Refining a minibinder against a CheB-type methylesterase domain

The target was the CheB-type methylesterase domain of the protein-glutamate methylesterase/protein-glutamine glutaminase of the group 2 operon from Cereibacter sphaeroides. Its binding site combined a largely hydrophobic helical patch with neighbouring loops bearing aromatic, aliphatic and charged side chains.

Target sequence: PGASEDWIHALGASTGGVQALSRILPFFPAQSPGLLVVQHMPEGFTAAFARRLDALCRMRVREAADGDLVLPGLVLIAPGGLRHMEIERAGGVCRVRLVAGAPVSYSRPSVDRMFLSLAAAAGPRVSAALLTGMGRDGAAGLLAIRRAGGRTFAQDEGSSAVFGMPLAARDLRAAEEILTLDDIPARMMLAAAAD

Starting binder, 75 residues: PFSIVFPDGMDDSELEDALLHFVYAAADWQEVGREFGITDEEFDEMAREPADRLAELAGISEEELERRIEEVRRR

Modelled complex:
């Protein structure tokens, strides 16, 4: 109860991520901590993706808007396009800020931008996982979460469509555990409960 | 926009990395777009500017770029 009010889950993915996220997001109970997602995809795709996830999940899922609160029971999907989704803590609450910026590893939105902002805003009360995808986006940010006292995970090679982003996280020692996809939700929830 | 941006002045290593990233993204997003009701023609229009830009920067033909995308798709 108290942990879920302050705790934040975060997931980052690219190639293969639509399938991965569709598979695991329904595992989270309706009253789970607020959950943030960056999936690399074009403008216009993220609204459709959020609608499909909302139909599959026990948590409510929608595309994030600037100023949205991070709340238990709510999944916020970073909109595709020309902005990054970052999290700001002000007045004891965490809010989404959609900010213009250069691409990270050629991408906007970037997993690294979200994860770095979470390390600063909510550090020790974050569970984050980096999932299947090409490239390295998210690995440095996941390390920052780990160093801030948060809990960090990466998808294993056997369950990844592309073992790029999670491999980069492993090579940086950013993930405290490397897990098959299906085990990631339970481990993230267990970390939140143990606090 | 397609949401991939390539900086000017990339060296050969950076160009190869950018090519690999674009090829995987294009293959993935075309397949995902079909699930969302985006036609291949609509996707090609969205991808044309960044594809043309990258091909020009890397000094490869449009045919070679398409071949690499198809190779990823066939896996």
């Amino acid at each position: 109860p108290g942990a879920s009010e302050d705790w934040i889950h975060a997931l980052g993915a690219s190639t293969g991520g639509v399938q991965a996220l569709s598979r695991i997001l329904p595992f989270f109970p309706a009253q789970s901590p607020g959950l943030l997602v960056v999936q690399h995809m074009p403008e216009g795709f993220t609204a459709a993706f959020a609608r499909r996830l909302d139909a599959l999940c026990r948590m409510r899922v929608r595309e994030a808007a600037d100023g949205d609160l991070v709340l238990p029971g709510l999944v916020l999907i970073a909109p595709g396009g020309l902005r990054h989704m970052e999290i700001e803590r002000a007045g004891g609450v965490c809010r989404v800020r959609l900010v213009a910026g250069a691409p990270v590893s050629y991408s906007r939105p970037s997993v690294d931008r979200m994860f770095l902002s979470l390390a600063a805003a909510a550090g020790p009360r974050v569970s984050a996982a980096l999932l299947t995808g090409m490239g390295r986006d998210g690995a440095a940010g996941l390390l920052a979460i780990r160093r801030a006292g948060g809990r960090t995970f990466a998808q294993d090679e056997g369950s990844s469509a592309v073992f790029g982003m999670p491999l980069a996280a492993r090579d940086l020692r950013a993930a405290e555990e490397i897990l098959t996809l299906d085990d990631i939700p339970a481990r993230m929830m267990l970390a939140a409960a143990a606090d | 926009p397609f949401s991939i941006v390539f900086p000017d002045g990339m060296d050969d290593s950076e160009l190869e990395d950018a090519l690999l990233h674009f090829v995987y993204a294009a293959a993935d997003w075309q397949e995902v777009g079909r699930e969302f009701g985006i036609t291949d023609e609509e996707f090609d229009e969205m991808a044309r500017e960044p594809a043309d830009r990258l091909a020009e920067l890397a000094g490869i033909s449009e045919e070679e770029l398409e071949r690499r995308i198809e190779e990823v798709r066939r896996r």

The binder's N-terminal loop lay along the target's Pro42, Glu43, Leu82, Pro103 and Tyr106. Its first helix ran from target Tyr106 and Met134 to the patch around target Phe45, which its second helix also reached. All structures and effects on binding described here were computed, not measured. Each design was made from, and compared with, the best one so far, called the incumbent.

V5E, in the N-terminal loop, was predicted to be beneficial. Valine had rested against target Pro103. Glutamate kept that contact and added a backbone hydrogen bond with target Tyr106 and a salt bridge with target Arg108. Pairing a long acidic side chain with the arginine probably helped secure the loop, and this design became the incumbent.

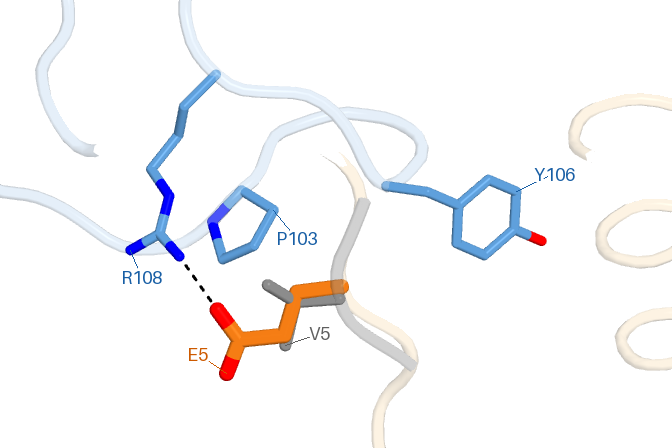
V5E beside target Pro103, Tyr106 and Arg108, with the old side chain gray, the new one orange and target residues blue. Throughout, dashed lines are the polar contacts of just the one model drawn; a bond that most other predictions lack is treated as absent in the text.

S3G+I4L+I38V+P50Q was predicted to be deleterious. Gly3 gave up serine's hydrogen bonds with target Gly81 and Arg108, while Leu4 settled against target Tyr106. In the loop between the first two helices, the shorter Val38 only grazed target Phe45. Position 50 had no stable target contact either way. No single replacement could be blamed.

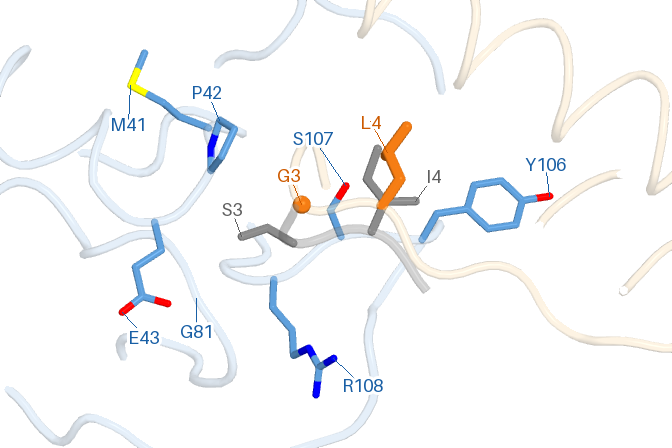
S3G+I4L near target Pro42, Gly81, Tyr106 and Arg108.

For H21V, in the first helix, the predicted effect was beneficial. Histidine had touched target Tyr106 and hydrogen-bonded to target Ser107. Valine lost that bond but lay against both Tyr106 and Met134 of the target, largely nonpolar neighbours that plausibly suited a small hydrophobic group. Binder Ser3 also gained a hydrogen bond to the backbone of target Met41. The incumbent now carried V5E+H21V.

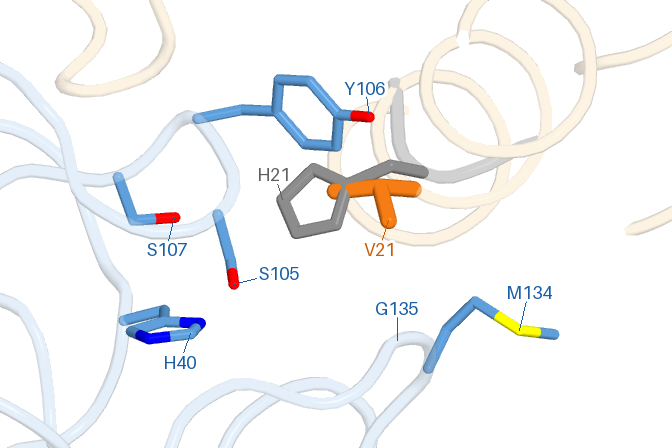
H21V among target His40, Tyr106, Ser107 and Met134.

S13A was predicted to be neutral and was not kept. Neither serine nor alanine at this first-helix position made a lasting target contact, so removing the hydroxyl presumably left the interface alone.

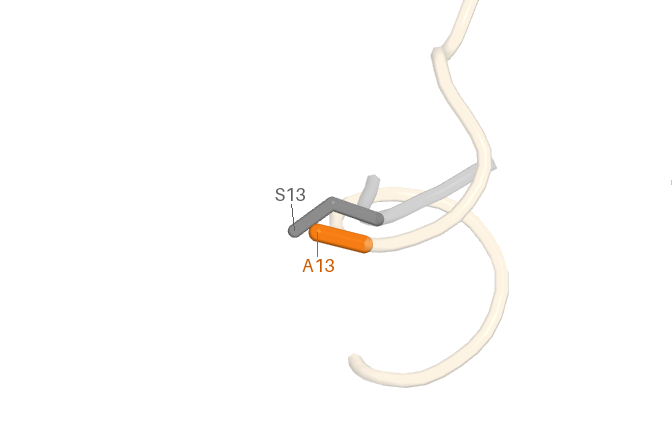
S13A, with no target residue close enough to be drawn.

I38L came out as deleterious in the prediction. Both isomers touched target Phe45, but elsewhere binder Ser3 and Trp29 lost their hydrogen bonds to the backbones of target Met41 and His40 as new packing appeared. Moving a side-chain branch may have shifted the surrounding fit, even with size and hydrophobicity conserved. Ile38 stayed.

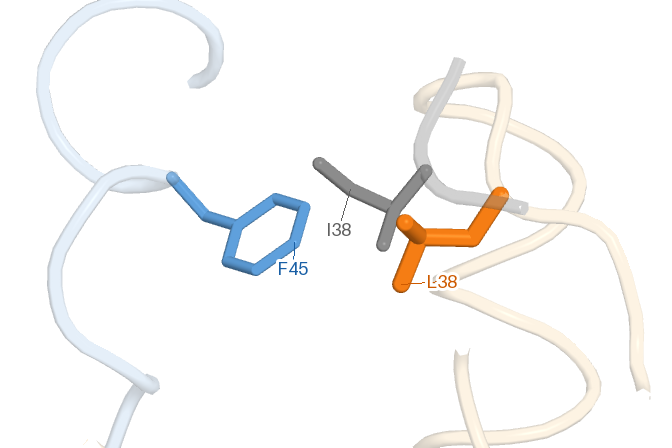
I38L beside target Phe45.

W29H, in the first helix, had a neutral predicted effect. Tryptophan had covered target His40, Met41 and Pro42 and hydrogen-bonded to the backbone of that histidine. The smaller ring retained only the methionine and proline contacts. New packing by binder Ser3 and a backbone hydrogen bond between binder Tyr24 and target Thr15 may have compensated. The incumbent kept Trp29.

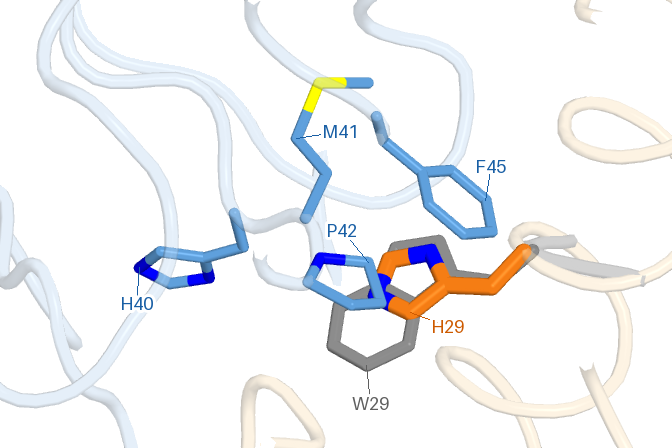
W29H near target His40, Met41, Pro42 and Phe45.

E5D+M10L+V21H+F36L was predicted to be deleterious. Aspartate, a methylene shorter than glutamate, kept the backbone bond with target Tyr106 but lost the contact with target Pro103 and the salt bridge to target Arg108. His21 exchanged packing against target Met134 for its former hydrogen bond. Leu36 touched the same helical patch as phenylalanine had, and position 10 contributed little before or after. Lost reach at position 5 was a plausible cause, although it was not isolated.

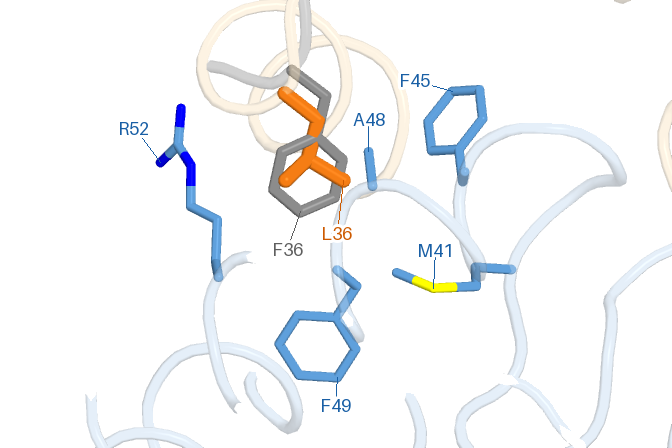
F36L facing target Phe45, Ala48, Phe49 and Arg52.

The prediction for S3E was strongly deleterious. Serine had hydrogen-bonded to the backbones of target Met41 and Arg108. Glutamate instead touched target Gly81 and bonded to the backbone of target Glu43, bringing like charges close together. Binder Pro1 also lost its hold on target Glu43 and Leu82. Repulsion and added bulk probably displaced the tip of the loop.

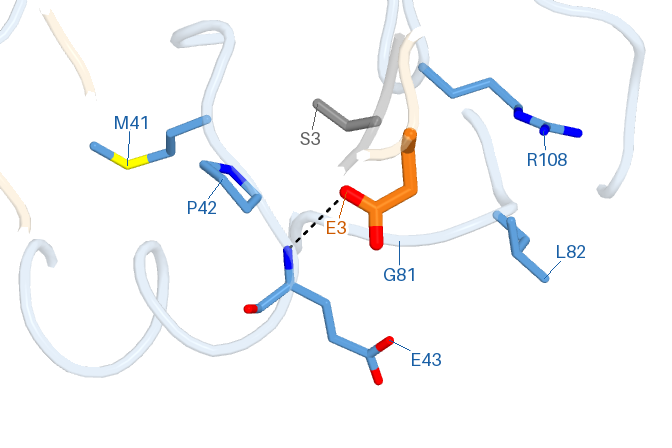
S3E among target Met41, Glu43, Gly81, Leu82 and Arg108.

S3R+D11E+F36Y+M46F was also predicted to be strongly deleterious. Arg3 lay against target Leu82 and lost serine's bond to target Met41, while binder Pro1 again lost target Glu43 and Leu82. Tyr36 gained a hydrogen bond to target Ser22 but left target Phe45 and Ala48. Phe46 kept methionine's partners, and position 11 remained without stable contact. The resemblance to S3E suggested that long side chains of either charge fitted poorly at position 3, though the other replacements could have contributed.

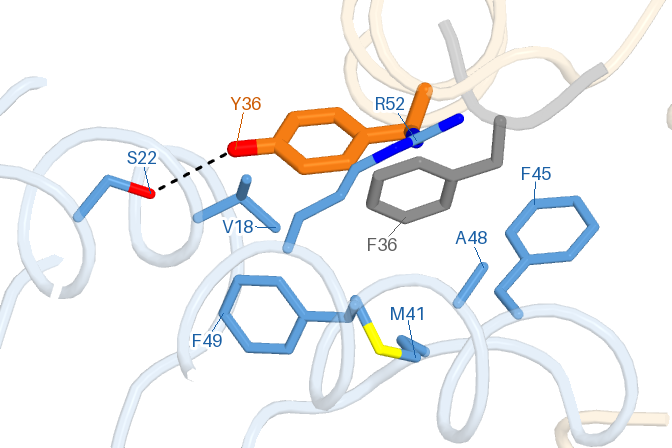
F36Y near target Val18, Ser22, Phe45, Phe49 and Arg52.

M46F alone, in the second helix, was predicted to be deleterious. Methionine had spanned target Pro42 and Phe45, whereas phenylalanine here touched only the proline. Binder Ser3 also lost its hydrogen bonds with target Met41 and Arg108. A flexible chain may have fitted this surface with less disturbance than a rigid ring, and Met46 stayed.

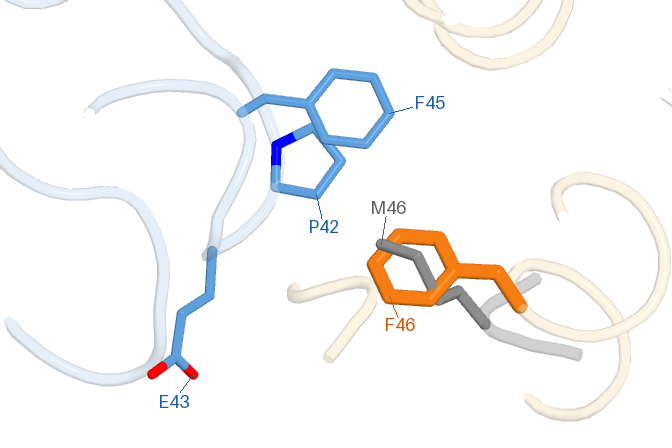
M46F beside target Pro42, Glu43 and Phe45.

A18I+Y24Q+V32F+E35Q, all in the first helix, had a strongly deleterious predicted effect. In the incumbent, Ala18 met target Tyr106, Tyr24 met target Thr15, Met134 and Val162, Val32 met target Val18 and Phe45, and Glu35 formed a salt bridge with target Arg52. The replacements enlarged small residues, removed a ring and neutralised a charge. The complex could not be modelled reliably, so no new contacts were available to explain the result.

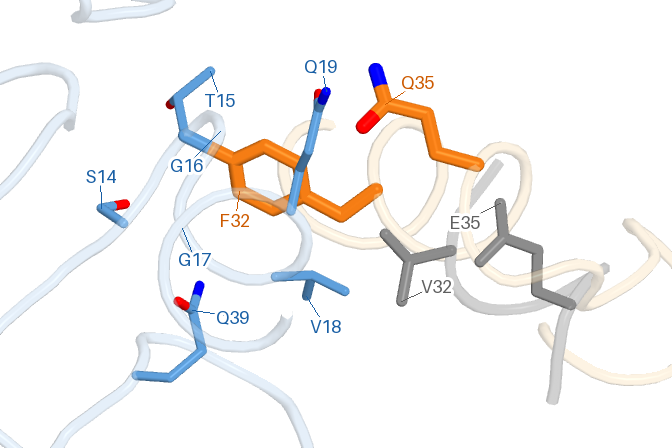
V32F+E35Q near target Thr15, Gly16, Val18 and Gln19.

S3G+I4L+V21H+V32T was predicted to be beneficial. Gly3 gave up serine's hydrogen bonds, while Leu4 lay against target Tyr106, which isoleucine had only brushed. The restored His21 this time touched both Tyr106 and Met134 of the target. Thr32, similar to valine in shape but more polar, kept target Phe45 and lost target Val18.

Better packing around the tyrosine may have helped, but the contacts did not clearly explain the gain. S3G+I4L had already appeared in a deleterious combination, and valine had outperformed histidine at position 21 when changed alone, so context may have mattered. The whole set was carried forward, giving an incumbent that differed from the start by S3G+I4L+V5E+V32T.

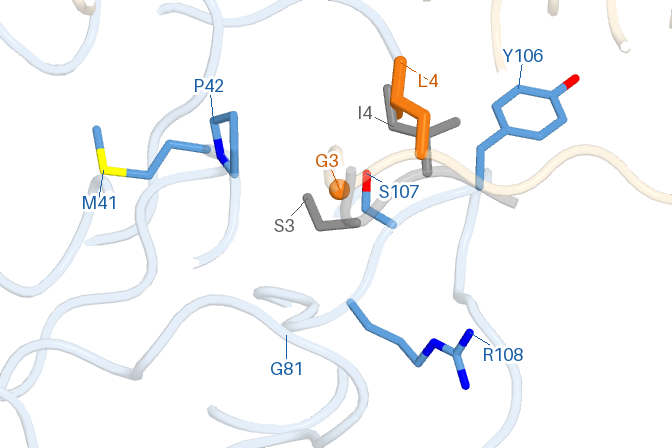
S3G+I4L beside target Met41, Tyr106, Ser107 and Arg108.

For L20R+T32V+I38V+L57A, the prediction was strongly deleterious. Arg20 still touched target Met134, but placed a charge near that nonpolar side chain. Val32 contacted target Val18 in place of target Phe45, which Val38 still reached. Binder Pro1 lost target Glu43 and Leu82. Position 57, in the second helix, had no stable target contact, although shrinking it might have affected the binder's own fold. These effects could not be separated.

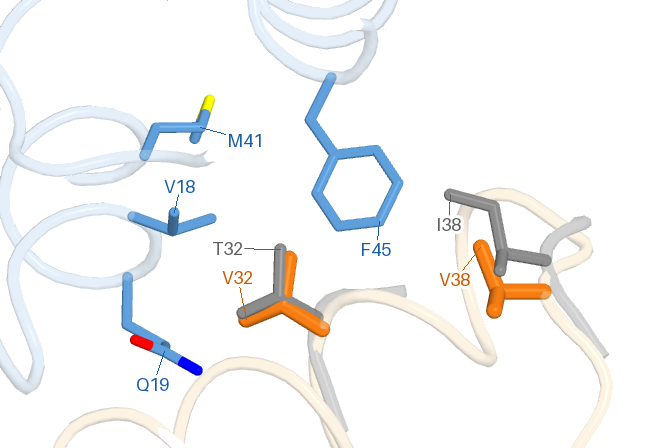
T32V+I38V near target Val18, Gln19, Met41 and Phe45.

L4Y+F6V+Y24N+M46Y was predicted to be strongly deleterious. Leu4 and Phe6 had rested on target Tyr106, Tyr24 on target Met134 and Val162, and Met46 on target Pro42 and Phe45. Reshaping all these nonpolar contacts together may have been too disruptive, but the binder's placement was too uncertain to tell.

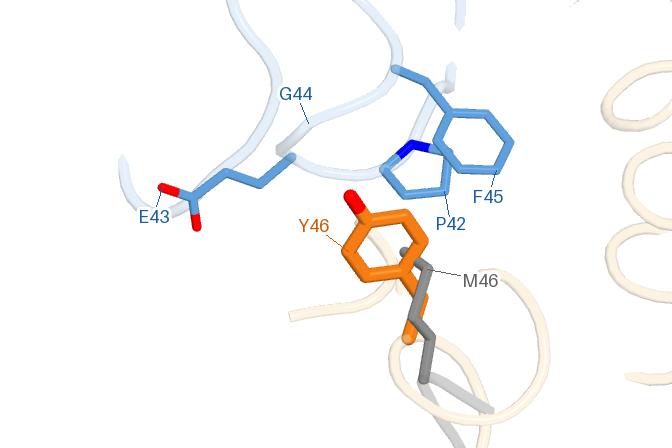
M46Y beside target Pro42, Glu43, Gly44 and Phe45.

E5Y+A18W+D28T+W29S likewise had a strongly deleterious predicted effect. It removed the acid paired with target Arg108 and put a large ring where alanine had met target Tyr106. It also replaced Asp28, which had bonded to the backbone of target Gly16, and stripped away the indole covering target His40, Met41 and Pro42. No dependable model of the complex emerged, leaving the cause unresolved.

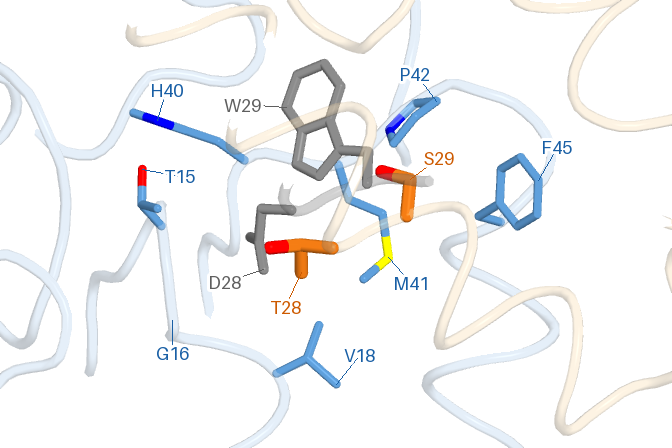
D28T+W29S near target Thr15, Gly16, His40, Met41 and Pro42.

Y24F was neutral in the prediction. Phenylalanine lay against target Met134 and Val162 as tyrosine had, suggesting that the ring supplied the packing and the hydroxyl added little. The incumbent retained Tyr24.

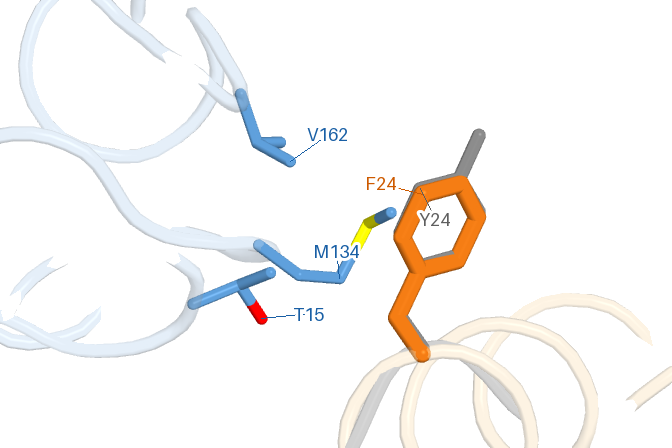
Y24F beside target Thr15, Met134 and Val162.

P7Y, in the N-terminal loop, was predicted to be strongly deleterious. Proline had rested against target Tyr106, while the new tyrosine found no lasting partner. Binder Pro1 lost target Glu43 and Leu82, and binder Phe2 and Phe6 gained contact with target Pro103. Because proline restricts backbone rotation, its removal may have let the loop rearrange.

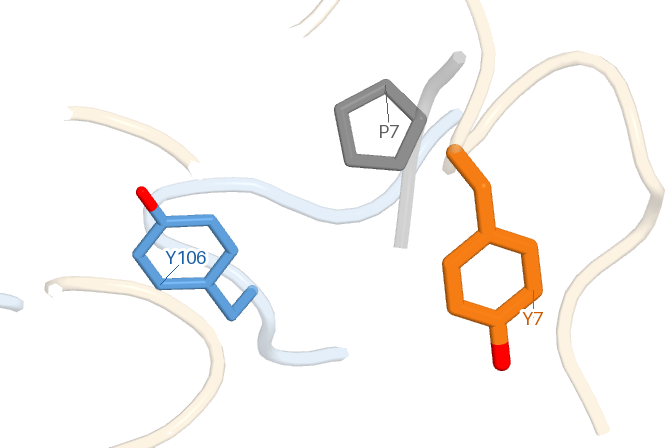
P7Y near target Tyr106.

E5V was predicted to be deleterious. Valine preserved the packing with target Pro103 and the backbone bond with target Tyr106, but lost the salt bridge with target Arg108. Binder Pro1 again came away from target Glu43 and Leu82. This reversal supported the inference that glutamate's advantage came from its charge pairing.

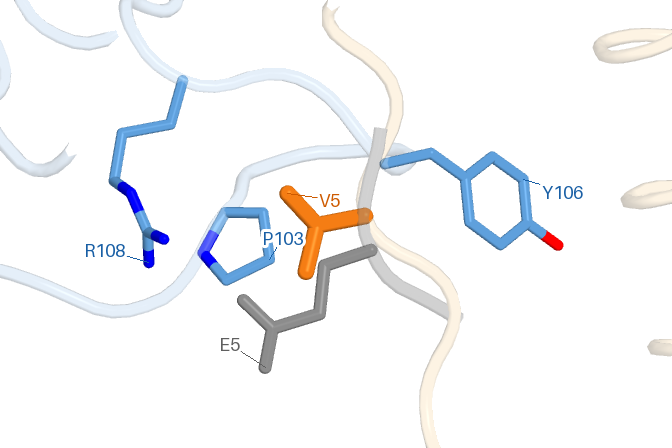
E5V beside target Pro103, Tyr106 and Arg108.

The best design overall carried S3G+I4L+V5E+V32T. It was predicted to be a large improvement on the start, and its interface was modelled with confidence.

Final binder: PFGLEFPDGMDDSELEDALLHFVYAAADWQETGREFGITDEEFDEMAREPADRLAELAGISEEELERRIEEVRRR

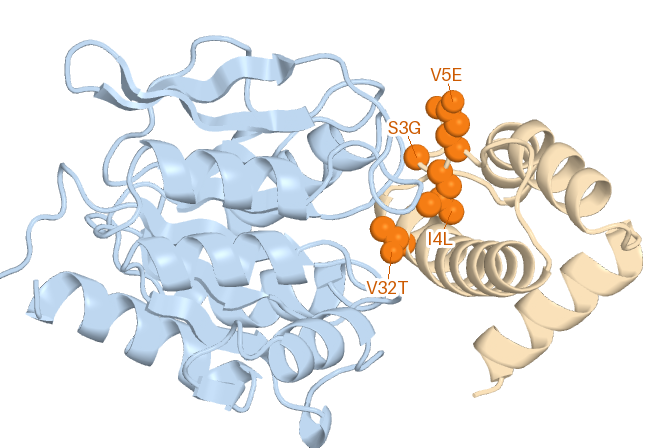
The final complex, with the target pale blue, the binder pale orange and side chains that differ from the start as orange spheres.

The predictions favored a binder that surrounded target Tyr106 with Leu4, Phe6, Pro7, Ala18 and His21, supported by a hydrogen bond from Asp17. Valine also suited position 21. In the N-terminal loop, they favored glycine or serine at position 3, glutamate at position 5 to reach target Arg108, and proline at position 7, with Pro1 seated against target Glu43 and Leu82.

Along the first helix, the favored interface placed Leu20 and an aromatic ring at position 24 against target Met134, Asp28 at target Thr15 and Gly16, and tryptophan or histidine at position 29 over target Met41 and Pro42. Binder Thr32, Phe36, Ile38 and Met46 enclosed target Phe45, with isoleucine preferred to leucine at 38 and methionine to phenylalanine at 46. The predictions argued against long charged residues at position 3, losing the salt bridge at position 5, exchanging Pro7 for a bulky ring, and sharply resizing several packed side chains at once.